Redesigning a minibinder against a Nocardioidaceae DUF1876 family protein

The target is a DUF1876 family protein from Nocardioidaceae, and the sequence used may be a single domain of it. The binding site runs along a helix near its C-terminus and takes in the tail beyond, a short stretch of strand and the N-terminus. Every structure and outcome here is a computational prediction, and none has been checked by experiment.

Target sequence: MSVTSVNSRHARLDVQLDGIRISRSPSDAARRDTEPVELVAWDDVTGASVERTAKGRAVVRIGVRGVQAPADHRDDRYAVKAGSDQTDDADVVAALVNDEVATRNRWRDLAGRDPSSADDVPAGI

The starting binder, a helical protein of 86 residues: QSVEEQIEKLMEFLQELLDKMVRYPGLFALWETHFRRALRFLLDVLEDSGGSAEYAREVEELIRRFREIRERARAAAEAEEEEEEA

Predicted structure:
């Protein structure tokens, strides 16, 4: 069973090959001052965390380079509340995001440490 | 760091990517992309350093394991397609 997304009535977060897609109802997007569909490229993702609401719902929050997260997840354009049946899925999605960020960071280190190995391209395969 | 250390770290990284393919099968293509890129890089390092024969067994084992994981992913995808068509 493959878990790559979380959603609620008004928002959805999908982990994809090219980044993280956040989709919102028009009203939710307007409230957070964002587009209804936004793709956060992997180069801009710094990590993910899961926050629990008072009622026990999981909220996946995406860290974005150069962006200070607001204290309240309801004001965060990079936060998506998971459905009540997706609390475990939220943990899986956050772990997947953190593993991809770590993989990309480690690749940069491996490809960039030796001048002969990293000078021009991080793997032009 | 030495070329041998670089090769060993690349091998370790490749094995970790295989583990992630198993852990996160819903995005097999994501880890496969990283794996193919890192494998190409390793093969280039081995060729440039003259180490291809010395590390052949280890490289063959990485590729063998990747093929096994890929076949499982293909079988799962085929089973899902048959279910949707029914």
């Amino acid at each position: 069973m493959s878990v790559t997304s979380v959603n609620s009535r008004h928002a959805r977060l999908d982990v994809q090959l090219d980044g993280i897609r956040i989709s919102r109802s028009p009203s939710d997007a307007a409230r957070r001052d964002t587009e209804p569909v936004e793709l956060v490229a992997w180069d801009d993702v710094t990590g993910a965390s899961v926050e629990r609401t008072a009622k026990g719902r999981a909220v996946v929050r995406i860290g974005v380079r150069g962006v200070q997260a607001p204290a309240d997840h309801r004001d965060d354009r990079y936060a998506v509340k998971a459905g009540s049946d997706q609390t475990d899925d939220a943990d899986v999605v956050a772990a997947l995001v953190n593993d991809e960020v770590a993989t990309r960071n480690r690749w940069r280190d491996l490809a960039g440490r030796d001048p002969s190995s990293a000078d021009d391209v991080p793997a032009g395969i | 760091q030495s070329v041998e250390e670089q090769i060993e770290k690349l091998m370790e990284f490749l094995q970790e990517l295989l583990d992630k393919m198993v852990r996160y099968p819903g995005l097999f293509a994501l880890w496969e992309t990283h794996f193919r890129r890192a494998l190409r890089f390793l093969l280039d390092v081995l060729e440039d350093s003259g180490g291809s024969a010395e590390y052949a067994r280890e490289v063959e084992e990485l590729i063998r394991r990747f093929r096994e994981i890929r076949e499982r992913a293909r079988a799962a995808a085929e089973a899902e397609e048959e279910e949707e068509e029914a």

At the start, the binder's first two helices and the loop between them form the interface. Binder Phe13 lies against target Thr103, Arg106, Trp107 and Leu110, while binder Lys20, Arg23 and Tyr24 gather around target Asp99. Each round mutates the working design, meaning the best binder so far, and is judged against it.

Round 1 is R36E, and predicted binding is weaker. Arg36, on the binder's second helix, only grazes target Ile125, and the glutamate finds no stable partner. The pose shifts, and binder Arg23 and Tyr24 lose their hold on target Asp99, although binder Trp31 gains a hydrogen bond to target Glu100. Adding negative charge near an acidic target may be the problem. Arg36 stays.

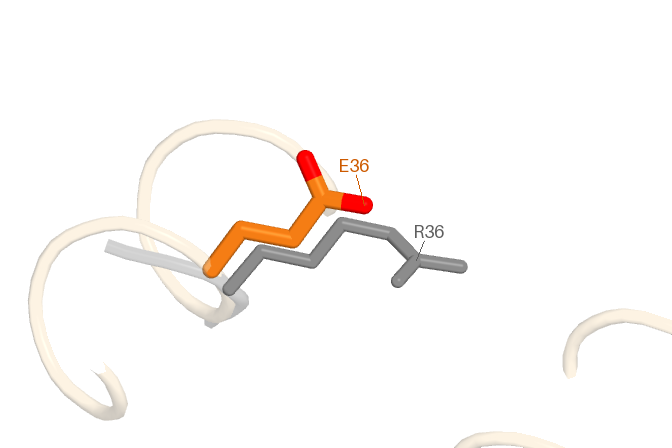
R36E with no target residue near enough to draw; close-ups show the old side chain in gray, the new in orange and target residues in blue. The close-ups each come from a single predicted structure, whose polar contacts are dashed; the text goes by what most predictions agree on, which may be fewer bonds.

Round 2 tries W31Q, which performs about the same in silico. The tryptophan, on the second helix, covers target Leu96, Asp99, Glu100 and Thr103. Glutamine replaces that packing with a hydrogen bond to Glu100, and binder His34 picks up contact with target Arg104. The exchange seems roughly even, suggesting the large ring is dispensable. The mutation is not adopted.

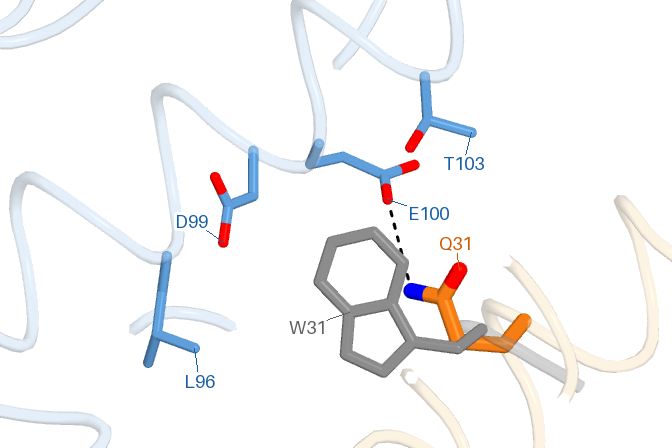
W31Q beside target Leu96, Asp99, Glu100 and Thr103.

In round 3, R37H underperforms in silico. Arg37, further along the same helix, rests on target Trp107. Histidine keeps that contact, touches target Ser116 and hydrogen-bonds to the backbone of target Pro115. At target Asp99, binder Lys20 gains a salt bridge, but binder Tyr24 and Trp31 lose their packing. New contacts need not add up to a better design, and Arg37 remains.

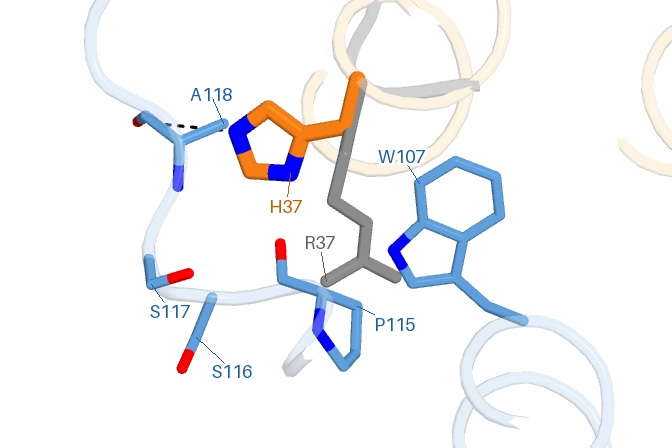
R37H with target Trp107, Pro115 and Ser116, the old binder overlaid on the new pose.

With F41R in round 4, predicted affinity falls. The second-helix phenylalanine spans target Trp107 and Ala111, whereas arginine retains only Trp107. The salt bridge from binder Arg23 to target Asp99 also goes. A flat hydrophobic ring probably fits this nonpolar patch better than a flexible charged chain, so Phe41 is retained.

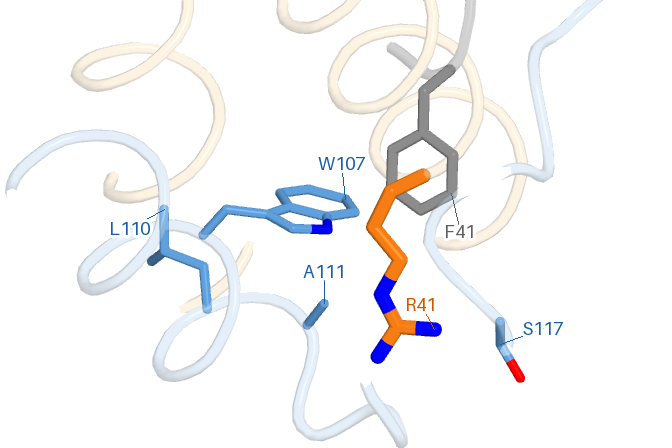
F41R near target Trp107, Leu110 and Ala111.

Round 5 makes A38Y, which is predicted to bind far worse. Ala38 sits on the second helix directly against target Trp107. With tyrosine there, no reliable pose emerges, so the new contacts cannot be read. A likely explanation is that the space accommodates a methyl group but not a whole ring. The mutation is dropped.

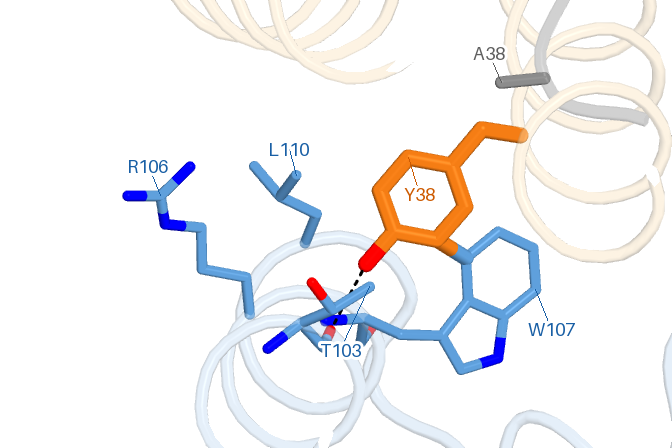
A38Y with target Thr103, Arg106, Trp107 and Leu110.

Round 6 combines Q6F+R37E, and predicted binding is much weaker. Position 6, on the first helix, stays peripheral: glutamine brushes target Leu110, and phenylalanine brushes Leu110 and Pro122. Glu37 still packs on target Trp107 and adds a hydrogen bond to it, while binder Lys9 loses contact with Leu110. Reversing a charge near the target's aspartate-rich tail is a plausible cost, but the two effects cannot be separated. Neither mutation is kept.

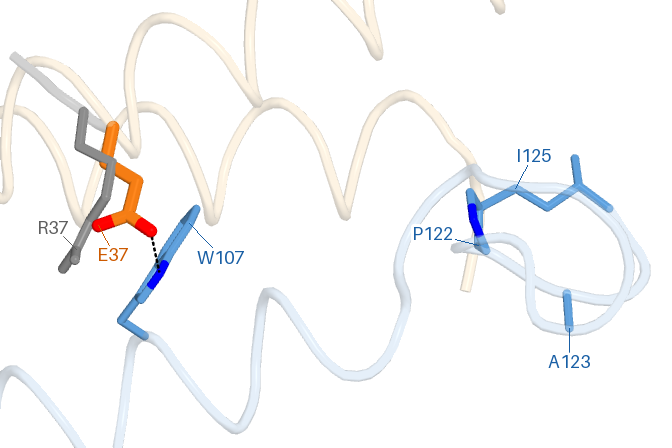
R37E with target Trp107, Pro122, Ala123 and Ile125.

A29L+F41A, in round 7, is inferior by the score. At the start of the second helix, leucine touches target Leu17 just as alanine did. Ala41 still meets target Trp107 but cannot reach Ala111. Since F41R lost that same contact, the missing ring is a reasonable suspect, though A29L may contribute. The working design is unchanged.

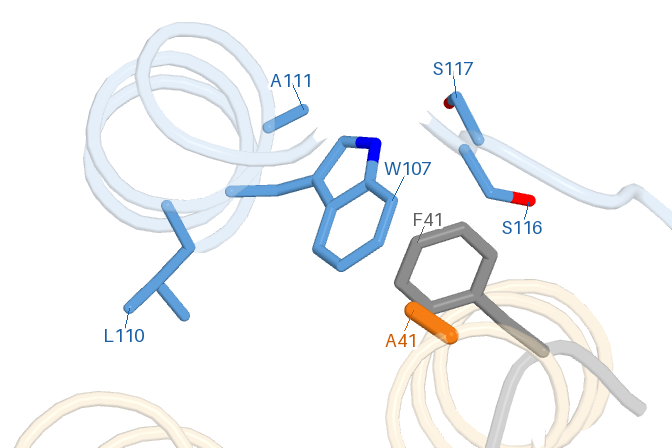
F41A beside target Trp107, Leu110 and Ala111.

Round 8 pairs R37F+R40K on the second helix, and the design underperforms in silico. Phe37 leaves target Trp107 for Ser116, Ala118 and Val121 in the tail. Lys40 reaches target Pro122, where arginine had no consistent contact. Packing against a possibly mobile tail may be a poor trade for packing against the helix. Both mutations are discarded.

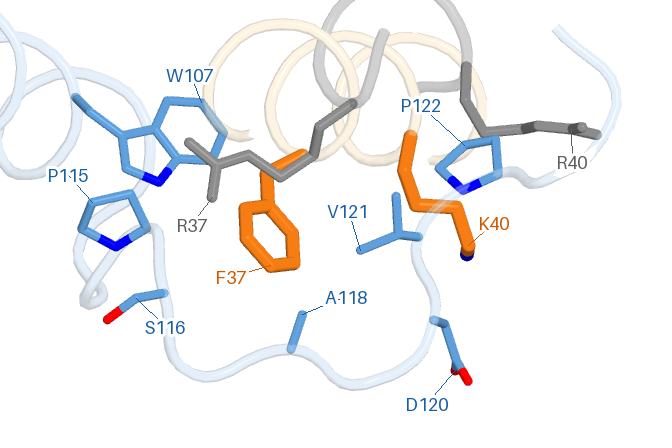
R37F+R40K with target Trp107, Ser116, Ala118, Val121 and Pro122.

Round 9 is R37K, and predicted affinity drops. Lysine touches target Ala118 instead of Trp107, and binder Leu39 gains contact with target Val121. Charge alone is evidently insufficient here, and so is contact with Trp107, which histidine and glutamate both preserved. Arginine may suit the position because it combines positive charge with a flat group able to lie against an aromatic ring. It stays.

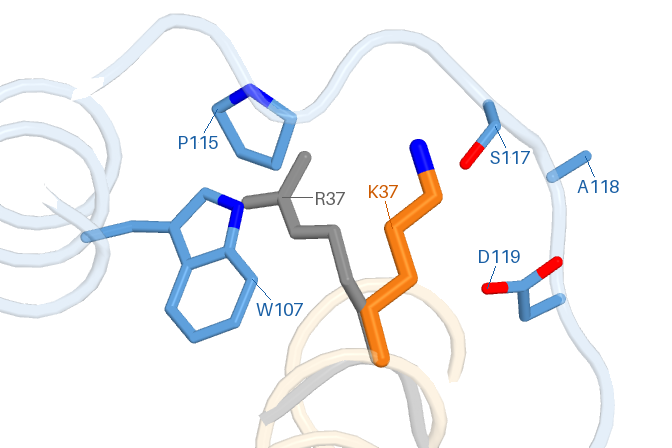
R37K with target Trp107, Ala118 and Asp119, the old binder overlaid on the new pose.

In round 10, K20R is predicted to bind better. Lys20, on the first helix, packs against target Asp99 and hydrogen-bonds to target Thr103. Arginine does both, and adds a salt bridge to Asp99 and a hydrogen bond to its backbone. Binder Leu27 also gains contact with target Gln16. The guanidinium group can donate hydrogen bonds in several directions at once, which likely explains the gain. K20R enters the working design.

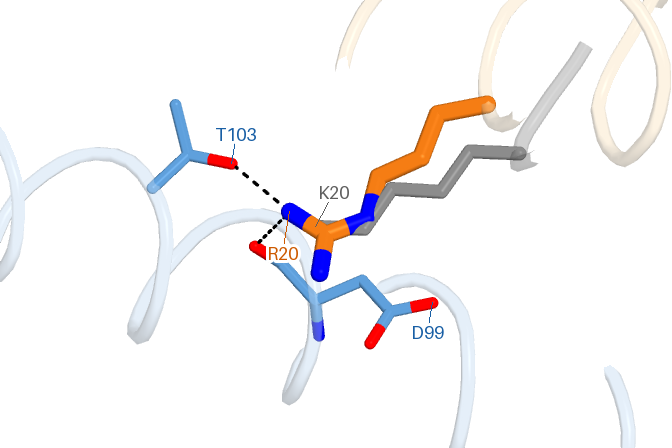
K20R with target Asp99 and Thr103.

Round 11 changes the loop between the first two helices with P25A+L27K, and predicted affinity falls sharply. Position 25 only skims target Ser2, as either proline or alanine. Leu27, however, nestles among target Thr4, Val15, Gln16 and Leu96, and lysine abandons all of them for Ser2. Binder Ala29 also loses target Leu17. Removing a hydrophobic anchor is the likelier cause, though losing proline could loosen the loop. Neither is carried forward.

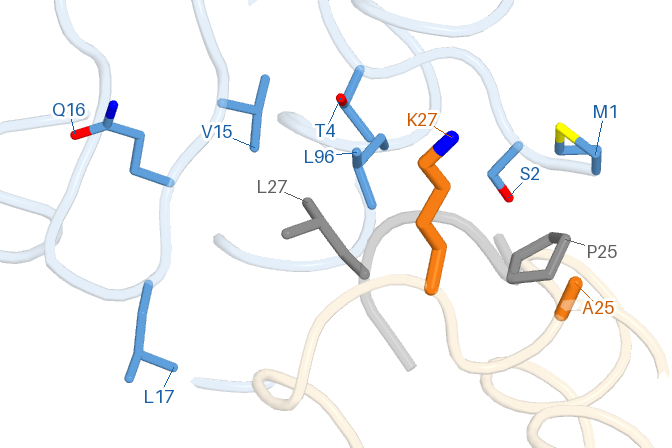
P25A+L27K with target Ser2, Thr4, Val15, Gln16, Leu17 and Leu96.

With R20E+R70F in round 12, predicted binding is weaker. Glu20 still touches target Asp99, but loses the salt bridge and hydrogen bonds and puts two negative charges close together. On the third helix, Phe70 cannot make the hydrogen bond that arginine donated to the backbone of target Ile125. Either change could hurt, and the repulsion is consistent with what K20R suggested. Both arginines remain.

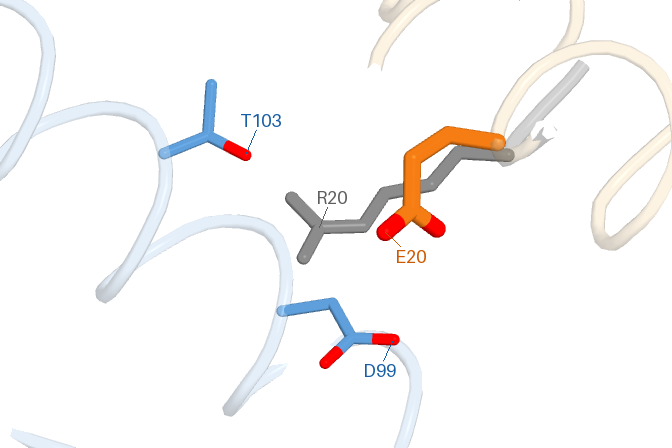
R20E beside target Asp99 and Thr103.

Round 13 tests R23Y+A29G, and predicted binding is essentially unchanged. At the end of the first helix, Tyr23 trades the salt bridge with target Asp99 for packing on target Met1. Gly29 keeps only a faint contact with target Leu17. Meanwhile binder Tyr24 gains a hydrogen bond to the backbone of target Leu96, and binder Pro25 and Arg37 reach target Met1 and Pro115, respectively. Gains and losses may cancel, and the pair is not adopted.

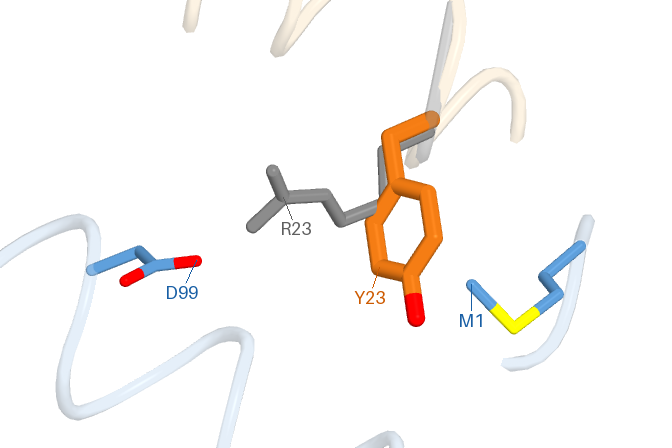
R23Y with target Met1 and Asp99.

L30M, in round 14, is inferior by the score. Leu30, early in the second helix, packs on target Leu17 and Glu100. Methionine keeps Glu100 but exchanges Leu17 for target Trp42, and binder Tyr24 loses a hydrogen bond to the backbone of target Ala95. Leucine's compact, branched shape seems to fit better than a longer chain, so it stays.

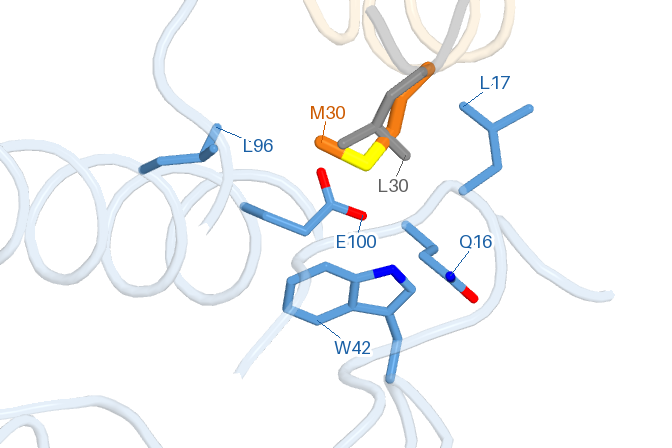
L30M among target Leu17, Trp42, Leu96 and Glu100.

Round 15 tries L30R, which is predicted to bind worse. Arginine forms a salt bridge with target Glu100, hydrogen-bonds to the backbone of target Leu17 and touches target Trp42, but it also approaches the positive target Arg104. Binder Arg37 gains a hydrogen bond to the backbone of target Ser116, while binder Leu27 loses target Thr4. As with methionine, packing on Leu17 disappears, which may be the shared cost. Leu30 is retained.

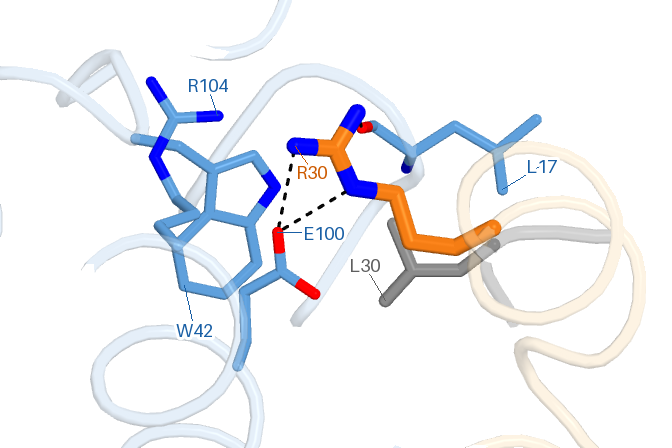
L30R with target Leu17, Trp42, Glu100 and Arg104.

In round 16, A38G underperforms by a wide margin in silico. Without alanine's methyl group, the position hardly touches target Trp107, and glycine also tends to destabilize helices. Taken with A38Y, this suggests a close fit with little tolerance for either more or less bulk. Ala38 stays.

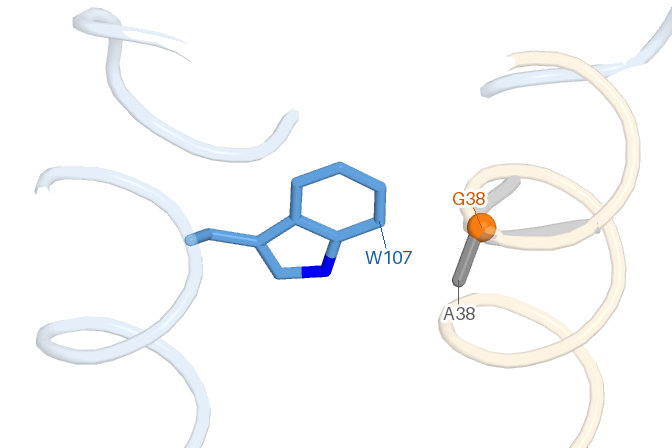
A38G next to target Trp107.

Round 17 combines K9E+W31F, and predicted affinity rises. On the first helix, Lys9 packed against target Leu110, whereas glutamate forms a salt bridge with target Arg113. Phe31 keeps the tryptophan's packing on target Leu96 and Glu100 but gives up Asp99. Elsewhere, binder Leu17 gains contact with target Thr103, and binder Glu16 loses its salt bridge to target Arg106. The new charge pair and the smaller ring could each help, but neither is tested alone. Both join the working design.

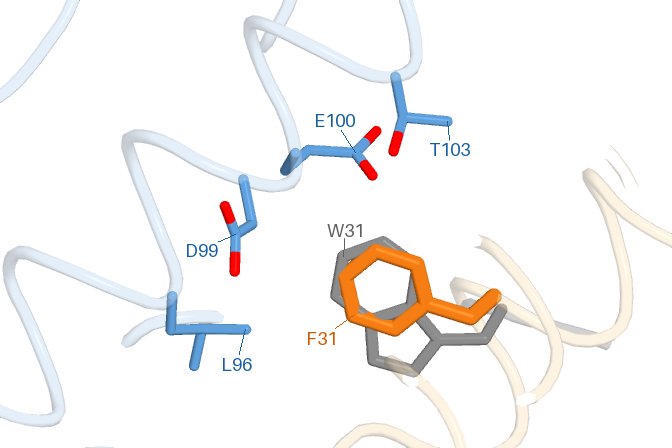
W31F with target Leu96, Asp99, Glu100 and Thr103.

The best design overall carries K9E+K20R+W31F. It is predicted to bind far better than the starting binder, and its interface is modelled with confidence.

Final sequence: QSVEEQIEELMEFLQELLDRMVRYPGLFALFETHFRRALRFLLDVLEDSGGSAEYAREVEELIRRFREIRERARAAAEAEEEEEEA

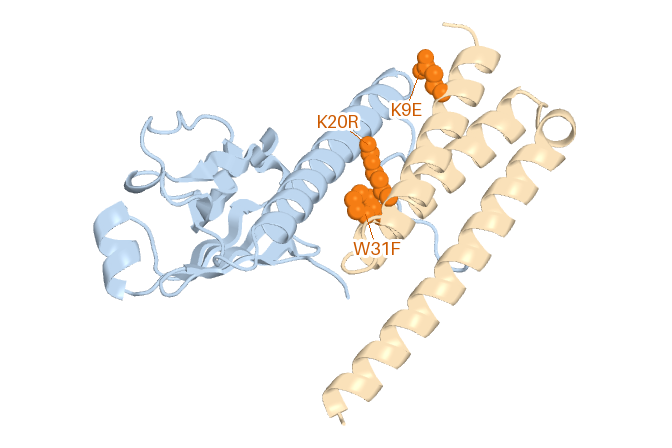
The final complex, with the target in pale blue, the binder in pale orange and side chains that differ from the start as orange spheres.

For this target, the predictions favor close nonpolar packing flanked by well-matched charges. Around target Trp107, that means alanine at binder position 38, phenylalanine at 41 reaching target Ala111, and arginine at 37. Binder Phe13 packs here too, though it is never varied. Toward the target's strand, leucines at binder positions 27 and 30 are favored, the evidence for 27 coming from a double mutant.

Target Asp99 is best served by arginine at binder position 20, the only improvement isolated to one mutation. Glutamate at 9, facing target Arg113, and phenylalanine at 31 are favored as a pair. Binder positions 23, 29 and 31 appear more forgiving. Arg36 and Arg70 of the binder both hydrogen-bond to the backbone of target Ile125 in the final model and look worth keeping.

The predictions argue against resizing binder Ala38, replacing Phe41 or Arg37, putting long or charged chains at 27 and 30, and introducing acidic residues near target Asp99 or the tail. Extra hydrogen bonds or salt bridges do not appear to compensate when they displace snug hydrophobic packing at position 30.